# Design review: a minibinder against a heme-binding protein

The target is a heme-binding protein from Gammaproteobacteria, possibly a single domain of it. The site combines a partly hydrophobic helical surface, several basic side chains and a glycine-rich loop.

Target sequence: MKMNLLVPMLLGATLSFPLHAADVLNAKIMTLDLARDIANQTLEACRKMGYNTAVVVVDRAGDAQVMLRDVYVSRHAIELAERKASAVVMSGVSTQDFRTNRADIRAELNEVRGILLLQGGLPIRAGGSLIGAVGVSGAPGGEKDEACAAAGIKAVQERLDFAE

Starting binder, 81 residues: SLQFENFDLFETEEAKLLAMETAIWFNQGKKPTAEEVQAFIDEVEEMLEEGGNSKQLKKLLKTLKALLKEAEEAEAAEEEA

Predicted starting complex, target first:
Amino acid sequence: MKMNLLVPMLLGATLSFPLHAADVLNAKIMTLDLARDIANQTLEACRKMGYNTAVVVVDRAGDAQVMLRDVYVSRHAIELAERKASAVVMSGVSTQDFRTNRADIRAELNEVRGILLLQGGLPIRAGGSLIGAVGVSGAPGGEKDEACAAAGIKAVQERLDFAE
Amino acid sequence: SLQFENFDLFETEEAKLLAMETAIWFNQGKKPTAEEVQAFIDEVEEMLEEGGNSKQLKKLLKTLKALLKEAEEAEAAEEEA
């Protein structure tokens, strides 16, 4: 009778990582290709609705990665779109939700430079992680601005869901 | 025709930027529908209700309401033709 027990010893040396992250964190960073595709799909969605817009996609830090402007819309729409996107990365929620949920500090928020709490900004999330935002200006009202952004994000949603 | 002579006259940054948002659309020269004008009216009214006692927003609202009436009349005329 033969008792050959070849059990690989995988004990004791497998878990030596810290429970808490050290002095640095890892973060997902949106690529330019993904940002460009979201911006382009957002602009195209607005065009299909009959609207000329400016679209800005910012990264997690609020720095613009893509700026698109339809030739019929004022350059000032770029500033407004960027400010909407910046408000989203500040709050982690849409500009409309930020406006609604934080009406209690509206006066203080009006003193913050570089943001705008008008509807038309949406977060970009990859697997639950905030990686940037899109802002839109130039459609007839903030609901239409936001609808364009929602369509642009939806066009790449599968890529966002599988971005590991 | 929507004319904004001085955005700096608006009493708060958000009121100024809402006025700019409105002007950006109207200054494209498109003939507005009643629905489109109403969307801007709704945004201005919301800002006024949130405690904005803005003289300039009230002036903008009057202009938008006049444009709404014009758009409604134009749409009614088109449906009878």

The binder's first helix lies across target H76, A77, L80 and L116, and its glutamates reach target R83, K84, R99 and R106. Its second helix meets the target loop at P140, G141 and G142. All structures and binding effects here are model predictions, and experiments might show otherwise.

Every swap is in the binder, and each mutant is built from and compared with the running best.

## 1. W25F/E46Q/E79A

Binder W25, in the first helix, rests on target A139 and P140. E46, in the second, only grazes target Q96 and R99, and E79, in the third, has no lasting contact. On this prediction, W25F/E46Q/E79A would make binding stronger, and the mutant becomes the running best.

F25 keeps the P140 contact, Q46 still grazes Q96, and binder Q28 gains a hydrogen bond to the backbone of target N52. The smaller ring may let this end of the helix settle better, but no swap can be credited individually.

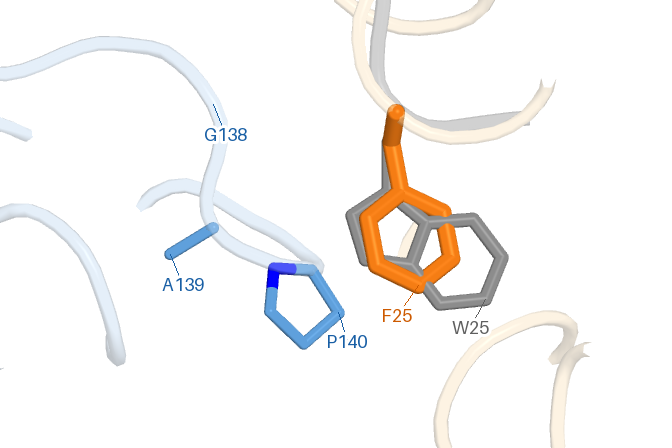
W25F beside target G138, A139 and P140, with the old side chain gray, the new one orange and target residues blue. Dashes in these pictures mark polar contacts in a single prediction; a bond that most other predictions lack is treated as absent in the text.

## 2. T12I/A15D/M20Q

Binder T12, in a loop, and A15, in the first helix, have no steady partner, while M20 lies against target H76. It would seem that T12I/A15D/M20Q leaves predicted affinity far lower.

I12 now meets target N110 and D15 forms a salt bridge with target R106, but Q20 only brushes H76 and L80. Binder E14 loses its bridge to target R99, and binder I24 and Q28 lose packing. The new contacts apparently cannot offset the disruption.

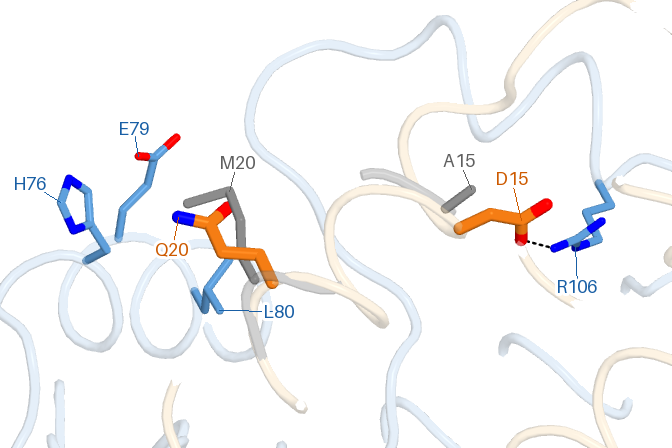
M20Q and A15D with target H76, E79, L80 and R106.

## 3. A15D

This mutant changes only binder A15, which makes no regular contact with the target. A15D in the binder is predicted to weaken binding greatly.

No reliable bound pose emerges, so there are no contacts to interpret. An extra negative charge beside binder E13 and E14 may be poorly tolerated.

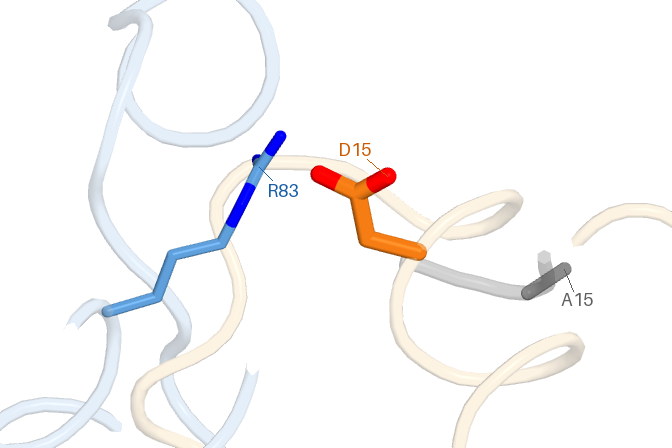
A15D laid onto the earlier design's pose, with target R83.

## 4. L18Y/A39Y/F40V

Binder L18 touches target L118. In the second helix, F40 covers target P140 and G141, which A39 only skims. In this model, L18Y/A39Y/F40V appears to leave the binder much worse at binding the target.

The complex cannot be placed with confidence. Two bulky tyrosines could crowd the interface, and valine could leave the loop uncovered, but these effects cannot be separated.

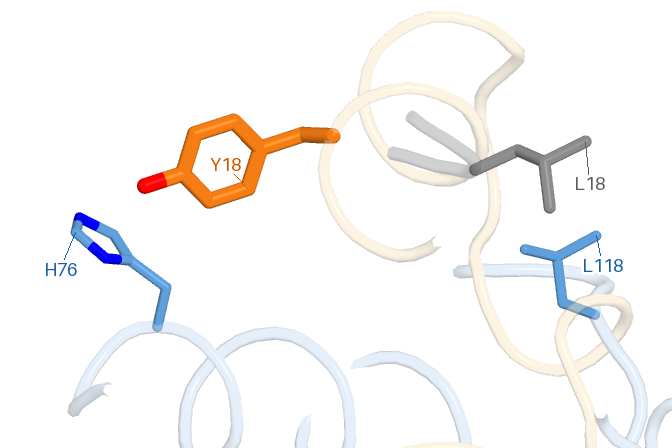
L18Y overlaid on the earlier design's pose, with target H76 and L118.

## 5. A15D/M47A/N53D

Binder M47, in the second helix, lightly touches target R99, R106 and L118. A15 and the loop residue N53 have no stable contacts. Here's what A15D/M47A/N53D does to this binder: it lowers predicted affinity.

Neither aspartate engages the target, and A47 only grazes R99. Binder F25 and E36 pick up target Y51, but E14 loses its R99 bridge and N110 packing, and E21 comes off target L80. A15D, harmful alone, may account for the decline.

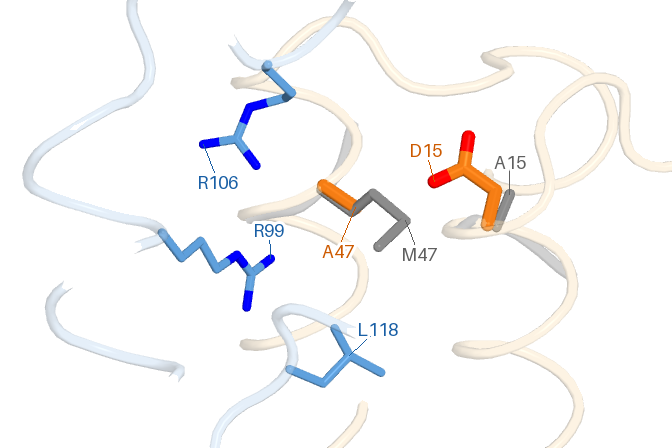
M47A and A15D with target R99, R106 and L118.

## 6. E80G

Binder E80 sits near the end of the third helix, away from the target. On this prediction, E80G would make binding about the same, and the swap is not kept.

G80 makes no contact either. Glycine usually destabilizes helices, but probably costs little so close to the terminus.

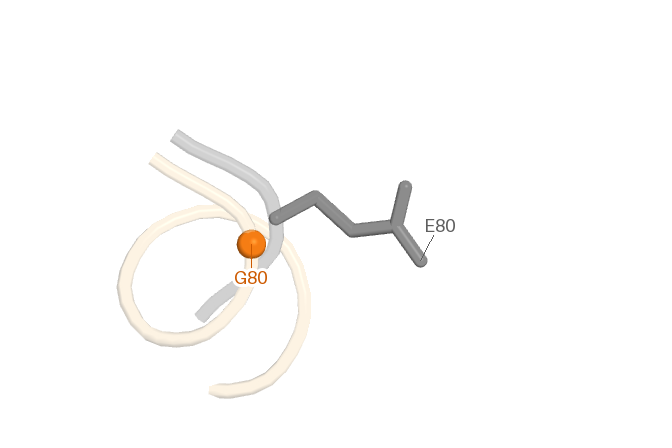
E80G, with no target residue close enough to draw.

## 7. F7L

Binder F7 lies in the N-terminal loop and has no steady hold on the target. It would seem that F7L leaves computed affinity roughly where it was, so F7 stays.

L7 is also unengaged, although binder M20 gains contact with target L80. The interface appears not to need a ring at position 7.

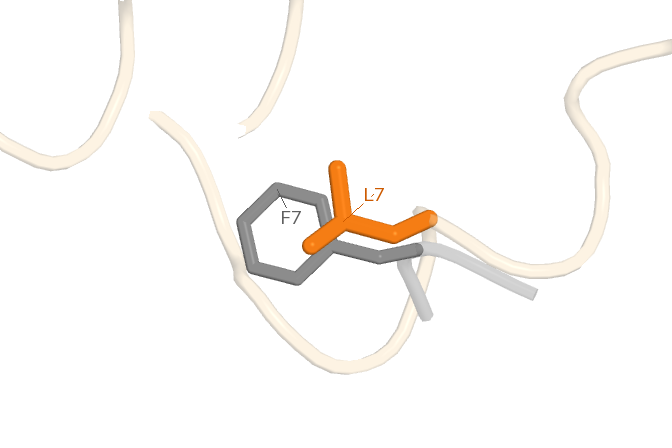
F7L, with no target residue within drawing range.

## 8. F25Q

Binder F25 sits against target P140. F25Q in the binder is predicted to weaken binding sharply.

The mutant has no trustworthy bound pose. Aromatic rings pack well on proline, and both tryptophan and phenylalanine make this contact. A flexible, polar glutamine probably cannot supply the same flat surface.

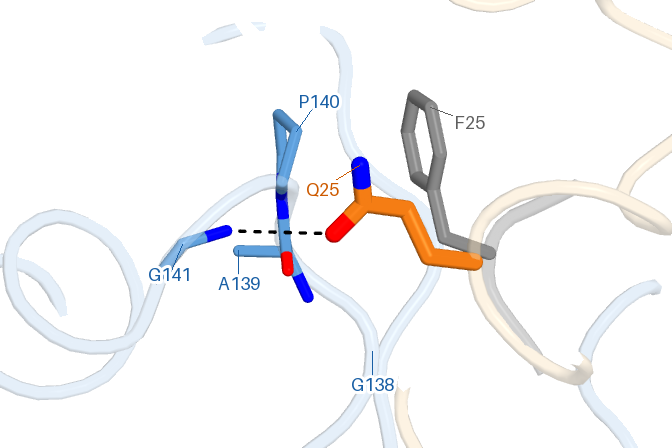
F25Q with target G138, A139, P140 and G141.

## 9. E14Y

Binder E14, early in the first helix, forms salt bridges with target R99 and R106, packs against R106 and N110, and hydrogen-bonds to N110. In this model, E14Y appears to leave the binder far worse at binding the target.

Y14 lies against target R106, N110 and L117, but both bridges and the hydrogen bond are gone. Binder F25 and E36 gain packing on target Y51. Between two arginines, negative charge seems more valuable than added surface.

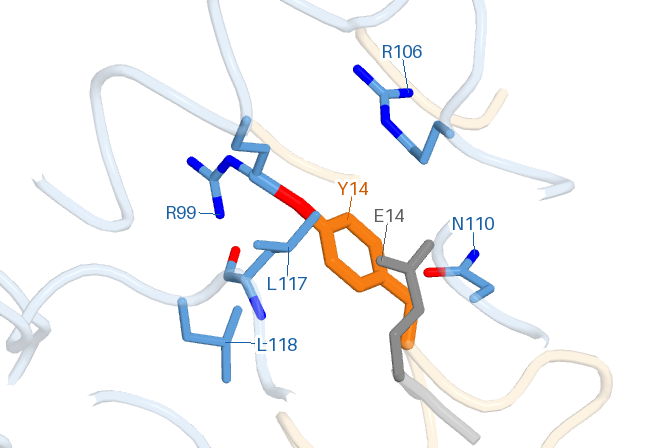
E14Y among target R99, R106, N110, L117 and L118.

## 10. L17M

Binder L17, in the first helix, nestles against target L80, R83 and L116. Here's what L17M does to this binder: it raises predicted affinity. The swap is carried forward into a new running best.

M17 keeps the same partners. Binder M20 gains target L80, while binder I24 loses it and binder L18 loses target L118. Unbranched, flexible methionine may fit this patch better, though the contacts alone do not explain the gain.

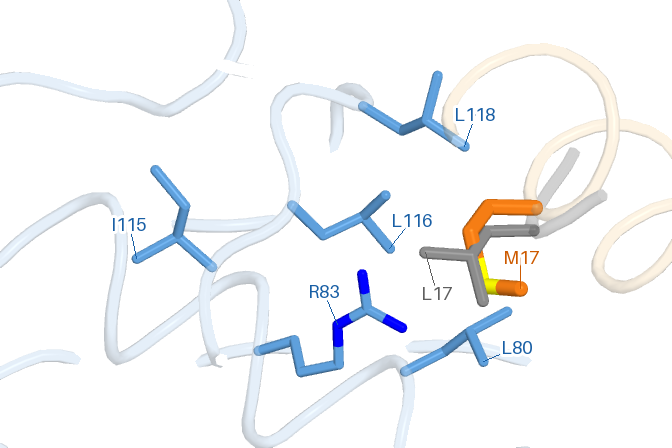
L17M with target L80, R83, I115, L116 and L118.

## 11. E36I

Binder E36, in the second helix, leans on target P140. On this prediction, E36I would make binding much weaker.

I36 still touches P140, so the contacts offer no explanation. A beta-branched, nonpolar side chain may suit this helical position less well than glutamate does.

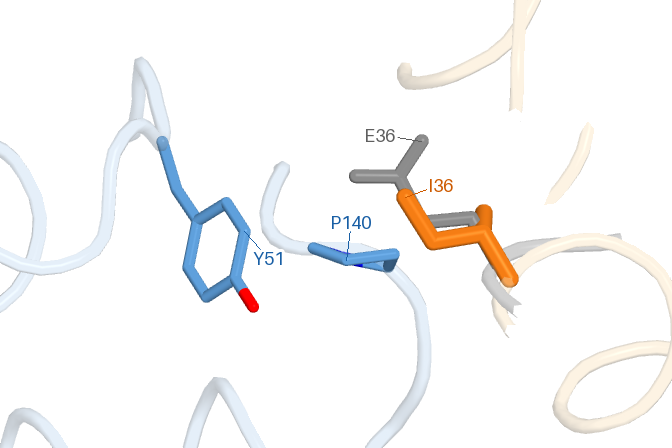
E36I with target Y51 and P140.

## 12. A15D

Binder A15 still has no steady target partner in the running best, which now carries M17. It would seem that A15D leaves modelled affinity lower.

D15 finds no partner either, and binder E14 gains a backbone hydrogen bond with target N110. Neither observation explains the loss, which may arise within the binder itself.

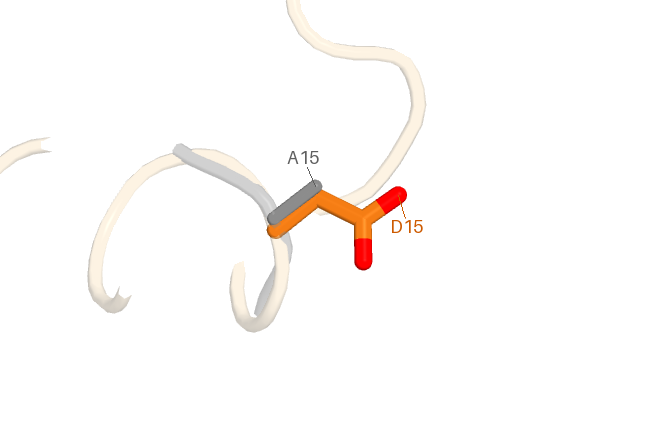
A15D, with no target residue near enough to show.

## 13. F26A

Binder F26 follows F25 in the first helix but makes no lasting target contact. F26A in the binder is expected to weaken binding.

A26 stays clear of the target, yet binder E14 loses its hydrogen bond to target N110 and binder Q28 slips off target V73. Changes at both ends of the helix suggest that the ring supports the binder's fold.

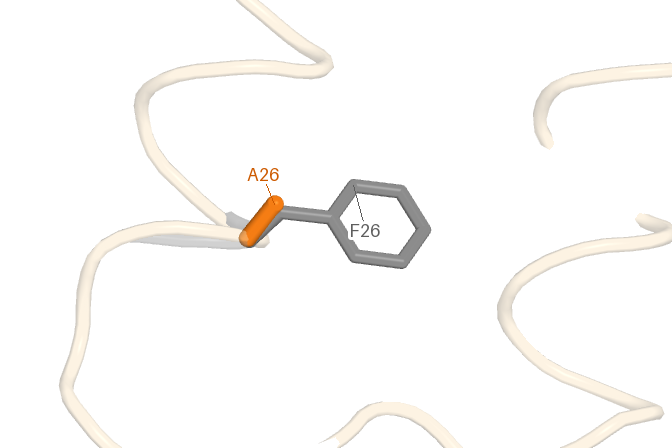
F26A, with no target residue close enough to appear.

## 14. L9A

Binder L9, in the N-terminal loop, has no persistent target contact. In this model, L9A appears to leave the binder neither appreciably better nor worse at binding, and it is not adopted.

A9 is likewise unengaged. Binder Q28 again loses target V73, so that loss alone probably does not explain the F26A result.

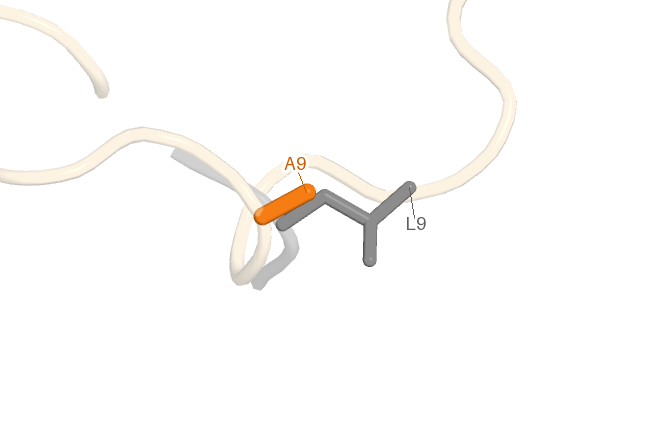
L9A, with no target residue in drawing distance.

## 15. A74R

Binder A74 belongs to the third helix, off the interface. Here's what A74R does to this binder: it keeps predicted affinity essentially unchanged. The running best retains alanine.

R74 reaches no target residue, so its charge is presumably too remote to matter.

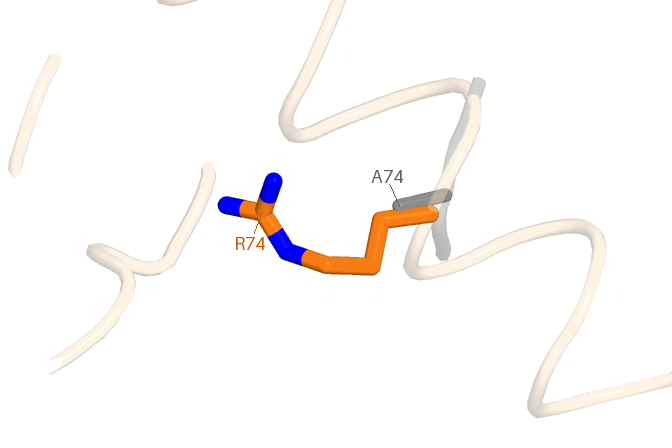
A74R, with no target residue near enough to draw.

## 16. E21V

Binder E21, midway along the first helix, packs against target L80, forms a salt bridge with K84 and hydrogen-bonds to S137. It also sits near the like charge of target D145. On this prediction, E21V would make binding far weaker.

V21 only brushes L80 and S137. Binder Q28 loses its hydrogen bond to the backbone of target G138, although binder A39 gains target P140. The glutamate's polar contacts appear to outweigh any repulsion from D145.

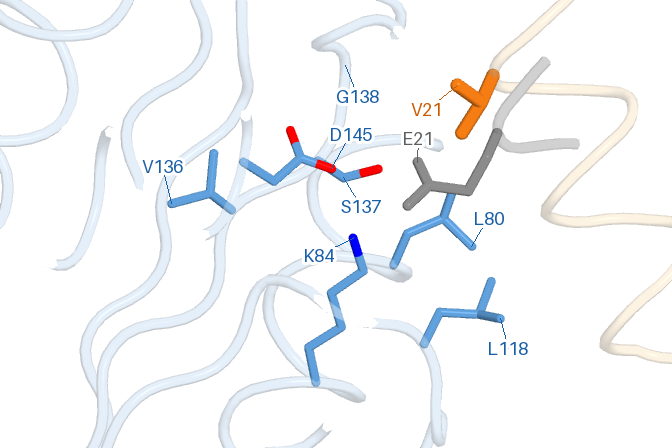
E21V with target L80, K84, S137, G138 and D145.

## 17. T12I/M20Q/L68K

Binder M20 now rests on both H76 and L80 of the target. T12 and the third-helix residue L68 have no regular contacts. It would seem that T12I/M20Q/L68K leaves predicted affinity much lower.

Q20 retains only a slight touch on L80, and I12 and K68 engage nothing. Binder E13 loses its bridge to target R83, E14 its packing on N110, and M17 its contact with L80. Lost hydrophobic packing at position 20 is a plausible cause, but the other swaps could also disturb the fold.

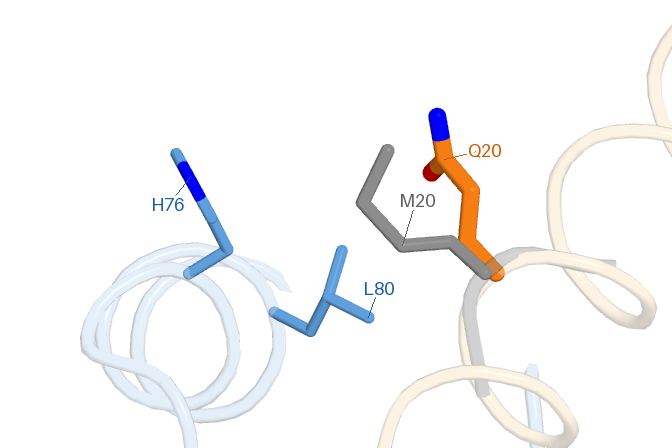
M20Q with target H76 and L80.

## 18. A15D/M17L/M20Q

Binder M17 contacts target L80, R83 and L116, M20 contacts target H76 and L80, and A15 has no steady partner. A15D/M17L/M20Q in the binder is predicted to weaken binding greatly.

L17 keeps the same partners, D15 has none, and Q20 merely grazes L80. Binder L18 regains target L118, F25 and E36 reach target Y51, and E50 loses packing on target R106. The drop exceeds that of A15D alone, suggesting a further cost from restoring leucine, introducing glutamine, or both.

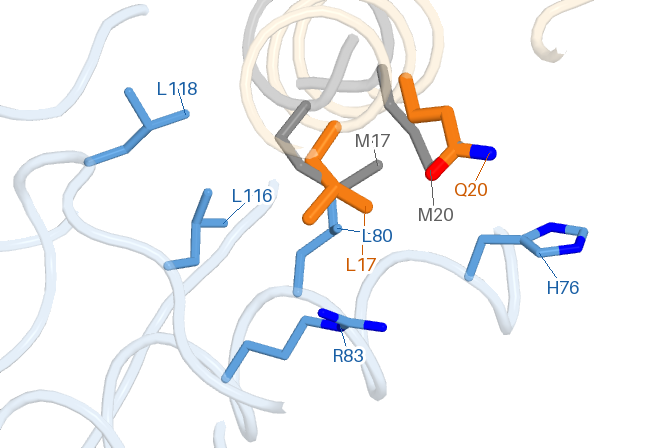
M17L and M20Q with target H76, L80, R83, L116 and L118.

## The resulting design

The overall best is mutant 10, which carries L17M/W25F/E46Q/E79A relative to the start. It is predicted to bind better than the starting design, and its interface is modelled with confidence.

Final sequence: SLQFENFDLFETEEAKMLAMETAIFFNQGKKPTAEEVQAFIDEVEQMLEEGGNSKQLKKLLKTLKALLKEAEEAEAAEAEA

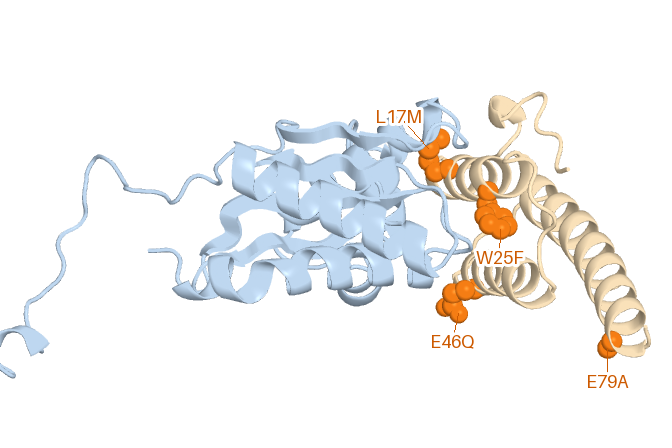
The whole final complex, with the target pale blue, the binder pale orange and side chains that differ from the start as orange spheres.

## What this target wants

The predictions favor acidic side chains facing the target's basic residues. The clearest cases are binder E14, against target R99 and R106, and binder E21, against target K84 and S137. Binder E13 and E50 add bridges to target R83 and the R99/R106 pair, respectively, though neither was varied.

On the helical patch around target L80, methionine is preferred to leucine at binder position 17. Binder M20 and I24 extend this nonpolar surface over target H76. Every mutant containing M20Q fares far worse, although that swap never appears alone.

At target P140, the predictions favor an aromatic ring at binder position 25 and glutamate over isoleucine at 36. Binder F40 and E43 also cover this loop, while binder Q28 and K30 hydrogen-bond to the target backbone, but their individual contributions are untested.

The swaps to avoid are those that remove the charge at binder 14 or 21, put aspartate at 15, or take away the ring at 25 or 26. Those tried at 7, 9, 74 and 80 change predicted binding little. As A15 and F26 show, however, a residue without target contacts is not necessarily free to change.